Our target is an aminopeptidase P family N-terminal domain-containing protein from Peptoniphilus.

Target sequence: MHKNRIDRLIKKMEENNLAHMIISDPYAIFYLLDRKIEPGERALALYLHRDGDLKLLINELFPQDGQVGADLIWYNDVEDGIEKLSKYIKEDEVIGIDKFWSAKFLLRLQEIFPDKKYINGSDIVDAVRRVKDEEEKQLMRESSAINYKVKEELITRVFK

Starting minibinder: MGHKERKKEKEKERKEKIKIVKELLSLTEKMYGKIAFDPDNYGNHVINLSQNIILLKEVLKQL

Co-folded model of the target and the binder:
């Protein structure tokens, strides 16, 4: 888990008057939790509240070793995963939903909470990811150095 | 230098070049593995590493 990225996301949510959101994009979940999960058609959803509450709805088919940093809400293929997640969603009226969540899952959540206001939260996540932290900058510097080394070594030692 | 000695020297140079290209490929593939699951985040870095992997494999095939 990248606590600095979670803290920055909470700050961006507060700047947009958003108390909580659900993130289903596996790339965004990897960005936040450092967990590579490819759910396919199964629900994968990270619930974040501005108070720091962090819950991950995840199918039992994707076992996780060690501490994830989020509280895990496990479900199997004969359970209603969205209903299980709903028990942890707080009372705040406005909830952000990212663009990658299947309409099936959003419609199910709206059946459970018909009076909540659902807004597009994708721009909030994208805004946080646009600004690179020191770990990301170091990976980018390392990548650039390797690409330069490849060109230099090919020119001077292979093609000479 | 005789014909046989030139052939030996050419083969030694070829083996050294293969070793260099294999080392560069391994280094590039390791770096790709660190960032490729997050392509939106690293953008052109993932593309550039992928292009260099393709190039290094082609060079290795021709050596």
């Amino acid at each position: 888990m990248h606590k600095n990225r979670i803290d920055r996301l909470i700050k961006k949510m507060e700047e947009n008057n958003l108390a909580h959101m659900i993130i289903s994009d596996p790339y965004a979940i990897f960005y936040l939790l450092d967990r590579k999960i490819e759910p396919g058609e199964r629900a994968l959803a990270l619930y974040l509240h501005r108070d720091g509450d962090l819950k991950l709805l995840i199918n039992e088919l994707f076992p996780q070793d060690g501490q994830v940093g989020a509280d895990l809400i496990w479900y199997n293929d004969v359970e209603d995963g969205i209903e299980k997640l709903s028990k942890y969603i707080k009372e705040d009226e406005v909830i952000g939903i990212d663009k990658f969540w299947s309409a099936k899952f959003l419609l199910r959540l709206q059946e459970i909470f018909p009076d909540k206001k659902y807004i597009n939260g994708s721009d909030i996540v994208d805004a946080v990811r646009r600004v690179k932290d020191e770990e990301e900058k170091q990976l980018m510097r390392e990548s650039s150095a390797i690409n330069y080394k490849v060109k230099e070594e090919l020119i001077t030692r292979v093609f000479k | 230098m005789g014909h046989k000695e030139r052939k030996k020297e050419k083969e030694k140079e070829r083996k050294e070049k293969i070793k260099i290209v294999k080392e560069l490929l391994s280094l590039t593939e390791k770096m790709y593995g660190k960032i490729a699951f997050d392509p939106d985040n690293y953008g052109n870095h993932v593309i550039n590493l992928s292009q260099n992997i393709i190039l290094l494999k082609e060079v290795l095939k021709q050596l």

Every structure and binding outcome we discuss is computed, and none is measured.

## Mutant 1

We begin with Lys34Ile/Asn41Val. Binder Lys34 touches target Leu139 and forms a salt bridge with Glu142, while binder Asn41 hydrogen-bonds to target Lys132 and Glu136.

What happens to predicted binding is that it goes down, so the starting design remains our baseline. The binder shifts: its Ile34 now reaches target Lys132, but its Val41 finds no steady partner. Losing polar anchors probably hurts.

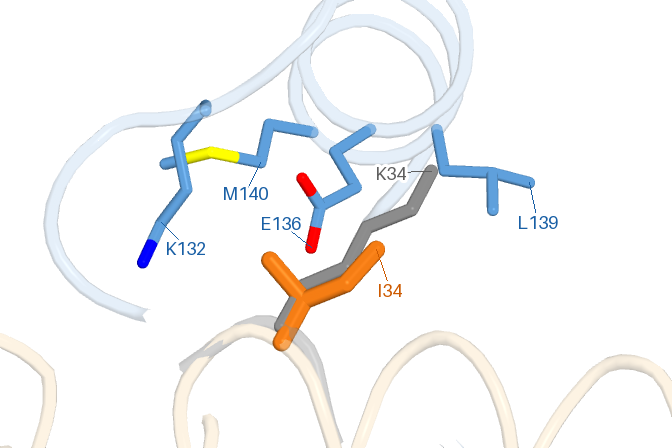
Lys34Ile, with the old binder overlaid on the new pose, shows the old side chain in gray, the new in orange, and target Lys132, Glu136, Leu139 and Met140 in blue. These views use one predicted model apiece and draw its polar contacts as dashes; the text goes by what most predictions agree on, which may be fewer bonds.

## Mutant 2

Next is Met31Glu/Phe37Tyr. The methionine lies against target Leu139, Glu142, Ser143 and Ile146, the phenylalanine against target Phe30, Lys36 and Glu38.

If we introduce this pair, we see tighter predicted binding, and both mutations join the baseline. The tyrosine trades target Glu38 for Tyr27, and the glutamate keeps target Ile146 but sits near like-charged Glu142. Aromatic packing may outweigh that repulsion, though we cannot credit either mutation alone.

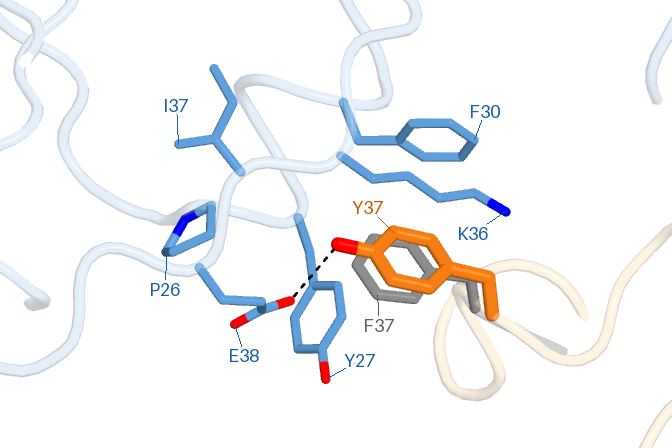
Phe37Tyr is shown with target Tyr27, Phe30, Lys36 and Glu38.

## Mutant 3

Now take Tyr37Phe/Asn52Asp. The tyrosine touches target Tyr27, Phe30 and Lys36; the asparagine hydrogen-bonds to target Asn147 and touches Val150.

Bottom line: poorer predicted binding, so we keep neither. The phenylalanine loses target Tyr27, and the aspartate swaps the hydrogen bond for a salt bridge to target Lys151. Apparently that bridge cannot cover the losses.

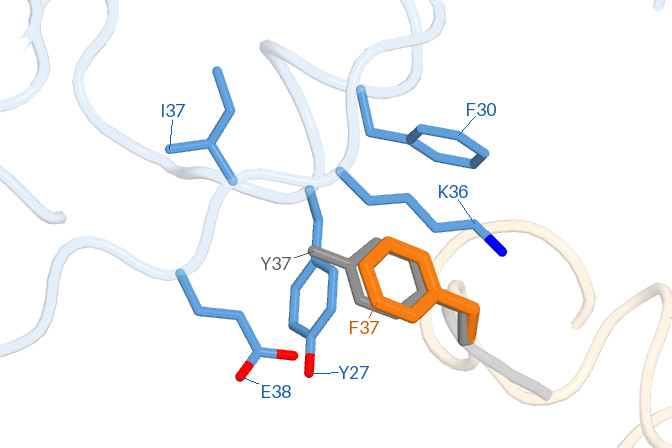
Tyr37Phe appears with target Tyr27, Phe30 and Lys36.

## Mutant 4

Tyr37Phe/Asn41His changes that same tyrosine, plus the asparagine bonded to target Lys132 and Glu136.

The expected effect on affinity is about nil, and the baseline stands. This time the phenylalanine retains target Tyr27. The histidine bonds to both old partners and adds packing against target Tyr31 and Arg129. A gain here may offset a cost at binder position 37.

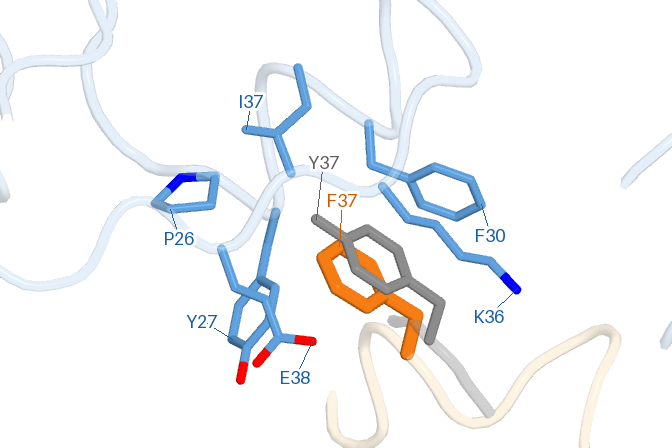
Here is Tyr37Phe among target Tyr27, Phe30, Lys36 and Glu38.

## Mutant 5

Asn41His/Asn52Asp replaces two asparagines, one bonded to target Lys132 and Glu136, the other to target Asn147.

If you make these mutations, predicted binding goes up, and both enter the baseline. The histidine again reaches target Tyr31 and Arg129; the aspartate rests against target Asn147 and Val150, without a salt bridge. Alongside the previous two mutants, this suggests that binder His41 and Tyr37 both help, though neither is tested alone.

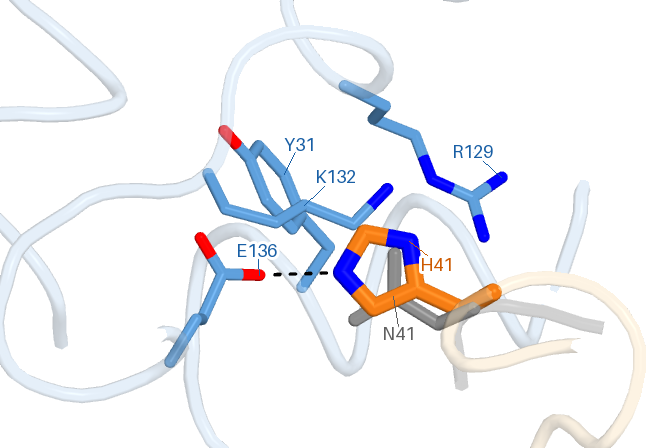
Asn41His is shown with target Tyr31, Arg129, Lys132 and Glu136.

## Mutant 6

Consider Ile20Glu/Asp38Gln. The isoleucine leans on target Arg157 and Val158; the aspartate touches target Tyr27 and pairs with positively charged Arg129.

What happens to modelled binding is that it falls sharply, so we discard both. The glutamate has no lasting contact, and binder Lys17 and Val21 release target Val158. The glutamine hydrogen-bonds to target Arg129 but lacks a charge. Lost packing and the lost salt bridge could both contribute.

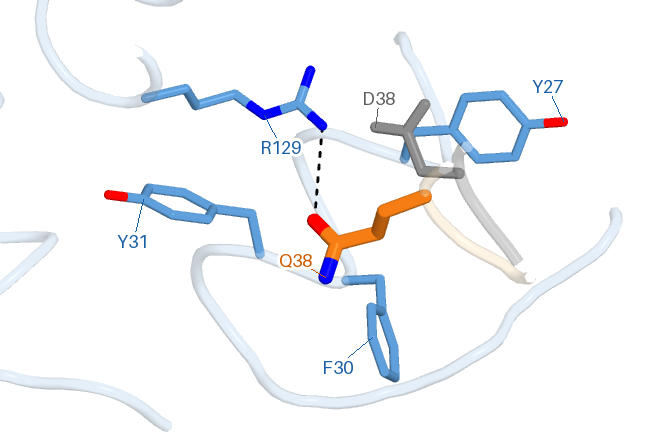
Asp38Gln appears with target Tyr27, Phe30 and Arg129.

## Mutant 7

In Glu31Asp/Asp52Lys, the old glutamate touches target Ile146 near Glu142, and the old aspartate meets target Asn147 and Val150.

If we introduce these, we see much looser predicted binding, and the baseline stays. Binder Asp31 hydrogen-bonds to target Ser143, and binder Lys52 to target Asn147. Yet binder His41 loses target Tyr31 and its backbone bond to Lys132, so the new bonds may come at the binder loop's expense.

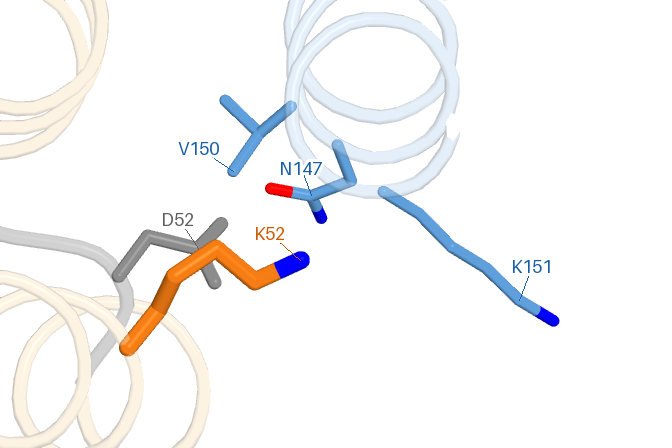
Here is Asp52Lys with target Asn147, Val150 and Lys151.

## Mutant 8

Asp38Asn/Tyr42Glu alters the aspartate paired with target Arg129 and the tyrosine lying against target Glu136 and Met140.

Bottom line on this pair: far poorer predicted binding, and neither is kept. The asparagine has no stable partner, the glutamate only grazes target Lys132, and binder His41 loses contacts. An acid probably makes a poor substitute for a ring that covers a methionine and neighbours another acid.

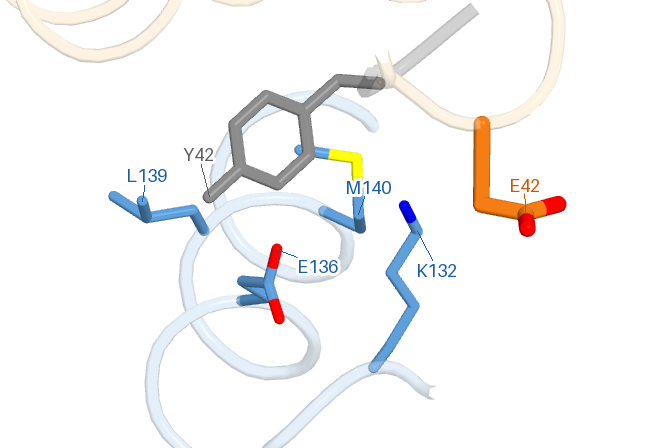
Tyr42Glu is shown with target Lys132, Glu136 and Met140.

## Mutant 9

Next comes Leu24Arg/His41Lys. The leucine nestles against target Lys149, Val150 and Glu153; the histidine engages target Tyr31, Arg129, Lys132 and Glu136.

The predicted effect on affinity is strongly detrimental, so we keep neither. The binder cannot be placed reliably, leaving no contacts to interpret. Flexible, charged chains may fit poorly where the leucine and ring sit.

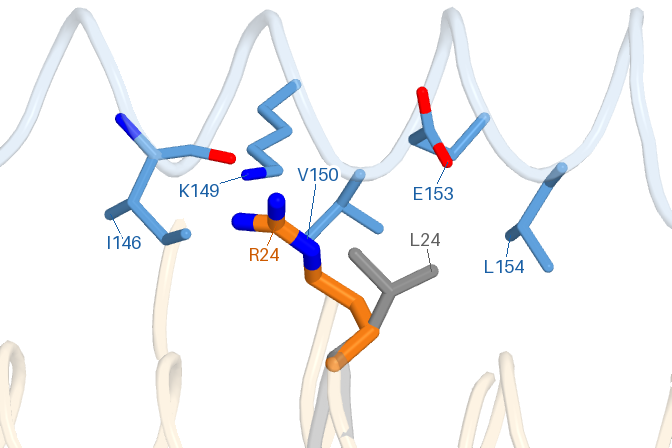
Leu24Arg, overlaid on the baseline pose, appears with target Lys149, Val150 and Glu153.

## Mutant 10

Ile20Tyr/His45Trp enlarges two side chains. The isoleucine touches target Arg157 and Val158; the histidine touches target Ser143 and Met140, bonding to the latter's backbone.

If you make this pair, computed binding goes down, and the baseline holds. The tyrosine hydrogen-bonds to target Glu153 but leaves Val158, while the tryptophan adds a bond to target Ser144. Binder Leu24 loses target Glu153, so the bulk may disturb existing packing.

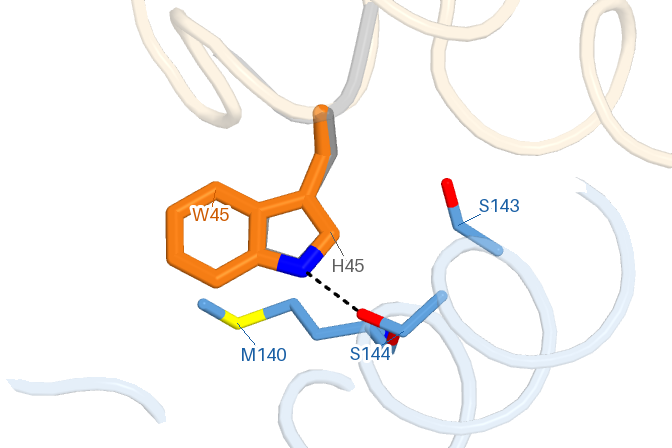
His45Trp is shown with target Met140, Ser143 and Ser144.

## Mutant 11

Val21Gly/Tyr42Glu replaces the valine on target Val158 and the tyrosine on target Glu136 and Met140.

What happens to predicted binding is that it drops steeply, and we discard both. No trustworthy pose emerges to explain why. Plausibly, both mutations remove packing, and glycine also loosens the binder's first helix.

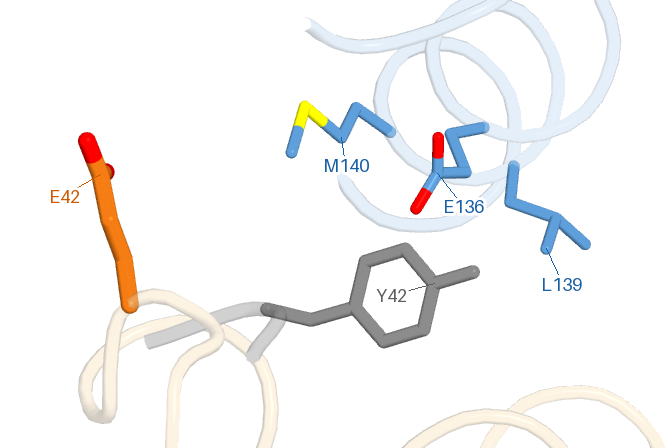
Tyr42Glu appears with target Glu136, Leu139 and Met140.

## Mutant 12

In His3Lys/Asp38Asn, the histidine has no regular target contact, while the aspartate meets target Tyr27 and Arg129.

If we introduce these, we see looser modelled binding, so neither stays. The lysine also lacks a partner. The asparagine keeps target Tyr27, but its link to Arg129 is now a hydrogen bond. The missing salt bridge is the likeliest cause, though not an isolated one.

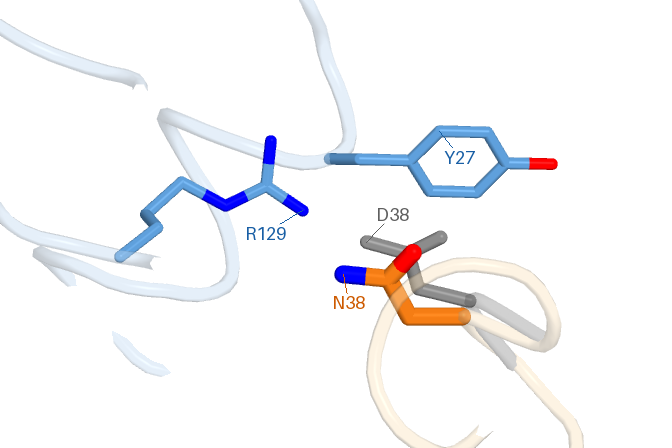
Here is Asp38Asn with target Tyr27 and Arg129.

## Mutant 13

His45Tyr/Val59Tyr changes the histidine against target Met140 and Ser143, and the valine against target Phe159.

Bottom line: predicted binding is essentially unaffected, and the baseline stands. Binder Tyr45 keeps both neighbours, and binder Tyr59 adds target Val158. Both sites seem to accommodate tyrosine, unless opposing effects cancel.

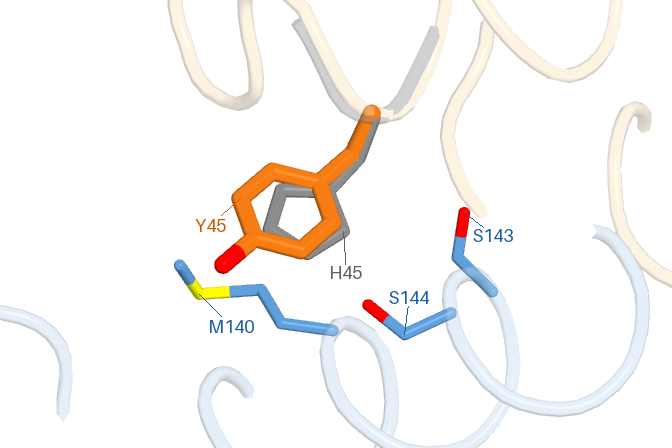
His45Tyr is shown with target Met140, Ser143 and Ser144.

## Mutant 14

Now take Glu31Lys/Asp52Glu. The old glutamate sits by target Glu142 and Ile146, the aspartate by target Asn147 and Val150.

The expected effect on affinity is severely detrimental, so we drop both. Binder Lys31 forms a salt bridge with target Glu142, but binder Lys34 loses its own. Binder Glu52 keeps the same partners, while binder Leu49 loses target Asn147. Competition may play a part, but these contacts hardly explain so large a fall.

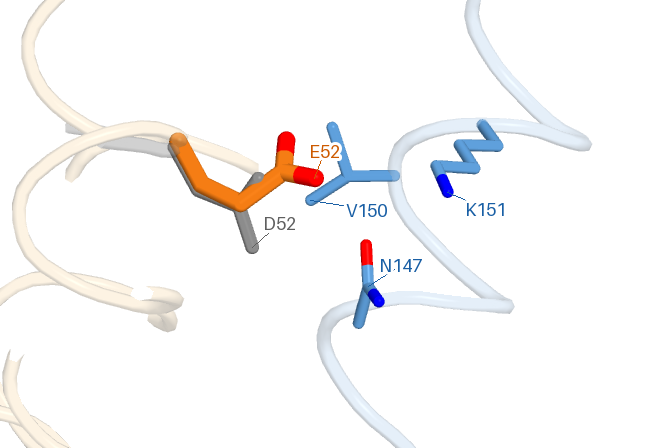
Asp52Glu appears with target Asn147, Val150 and Lys151.

## Mutant 15

Tyr42His/Leu56Arg alters the tyrosine on target Glu136 and Met140, and the leucine on target Val150 and Leu154.

If you make these mutations, predicted binding goes far down, and the baseline remains. With no dependable pose, we can only suspect that charge suits the leucine's oily patch badly, or that the smaller ring covers too little.

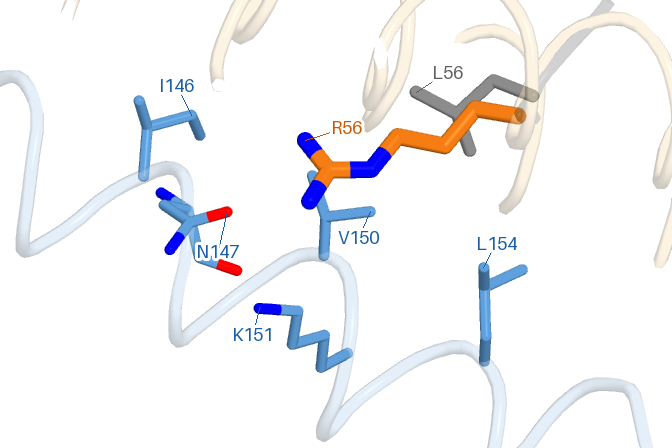
Leu56Arg, overlaid on the baseline pose, is shown with target Val150 and Leu154.

## Mutant 16

Tyr42Arg/Val59Tyr again changes the tyrosine on target Glu136 and Met140, along with the valine on target Phe159.

What happens to computed binding is that it plunges, so neither carries forward. The arginine keeps only target Met140, and neighbouring binder loop residues lose contacts. Binder Tyr59 touches target Val158 and Phe159, as in the neutral Mutant 13, so suspicion falls on Tyr42Arg.

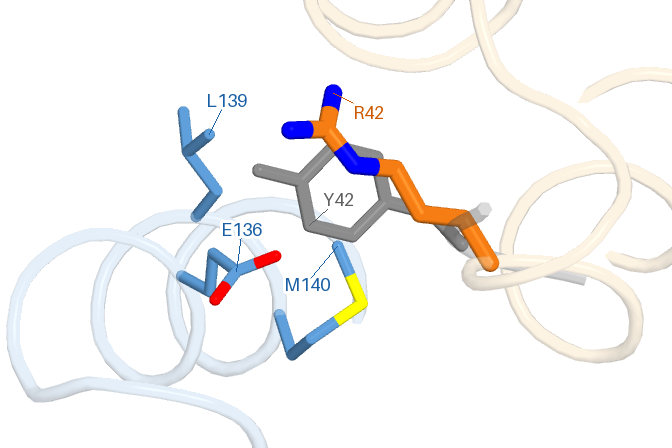
Here is Tyr42Arg with target Glu136, Leu139 and Met140.

## Mutant 17

Leu24Ile/Val59Glu replaces the leucine against target Lys149, Val150 and Glu153, and the valine against target Phe159.

If we introduce this pair, we see much looser predicted binding, and keep neither. The isoleucine merely brushes target Val150, and the glutamate scarcely reaches target Phe159. Altered branching and added charge probably spoil hydrophobic packing.

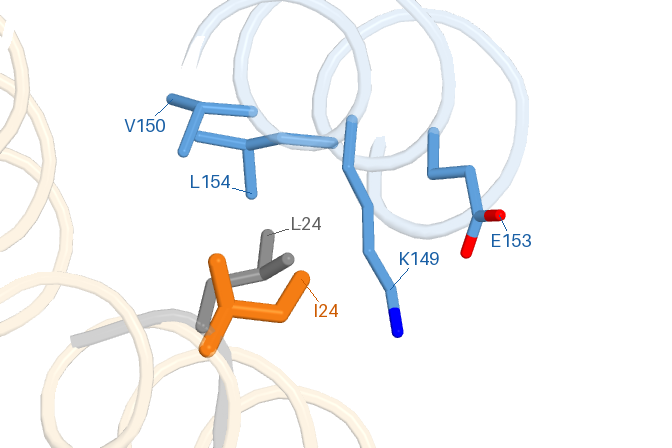
Leu24Ile appears with target Lys149, Val150, Glu153 and Leu154.

## What the target wants

Our best design is Mutant 5, carrying Met31Glu/Phe37Tyr/Asn41His/Asn52Asp. It has a confidently modelled interface and is predicted to bind far better than the start.

Final sequence: MGHKERKKEKEKERKEKIKIVKELLSLTEKEYGKIAYDPDHYGNHVINLSQDIILLKEVLKQL

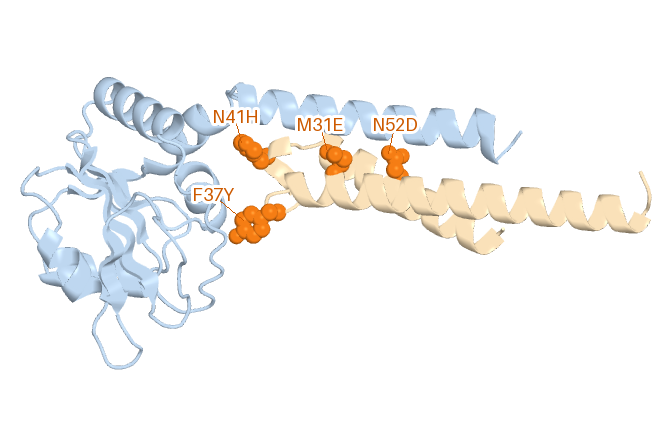
The whole complex shows the target in pale blue and the binder in pale orange, with mutated side chains as orange spheres.

In the binder's loop, the predictions favor Tyr37 against target Tyr27 and Phe30, a negative charge at 38 for target Arg129, histidine at 41 for packing and hydrogen bonds, and tyrosine at 42 over target Met140.

Along the binder's helices, they favor hydrophobic side chains at 20, 21, 24, 56 and 59, covering the target from Val150 to Phe159. Binder position 45 takes histidine or tyrosine, while Glu31, Lys34 and Asp52 belong to the best combination tried.

Because mutations come in pairs, these preferences are inferences. Still, the predictions argue against charging the binder's hydrophobic positions, neutralizing its Asp38, replacing its Tyr42, or adding polar bonds at the cost of existing packing.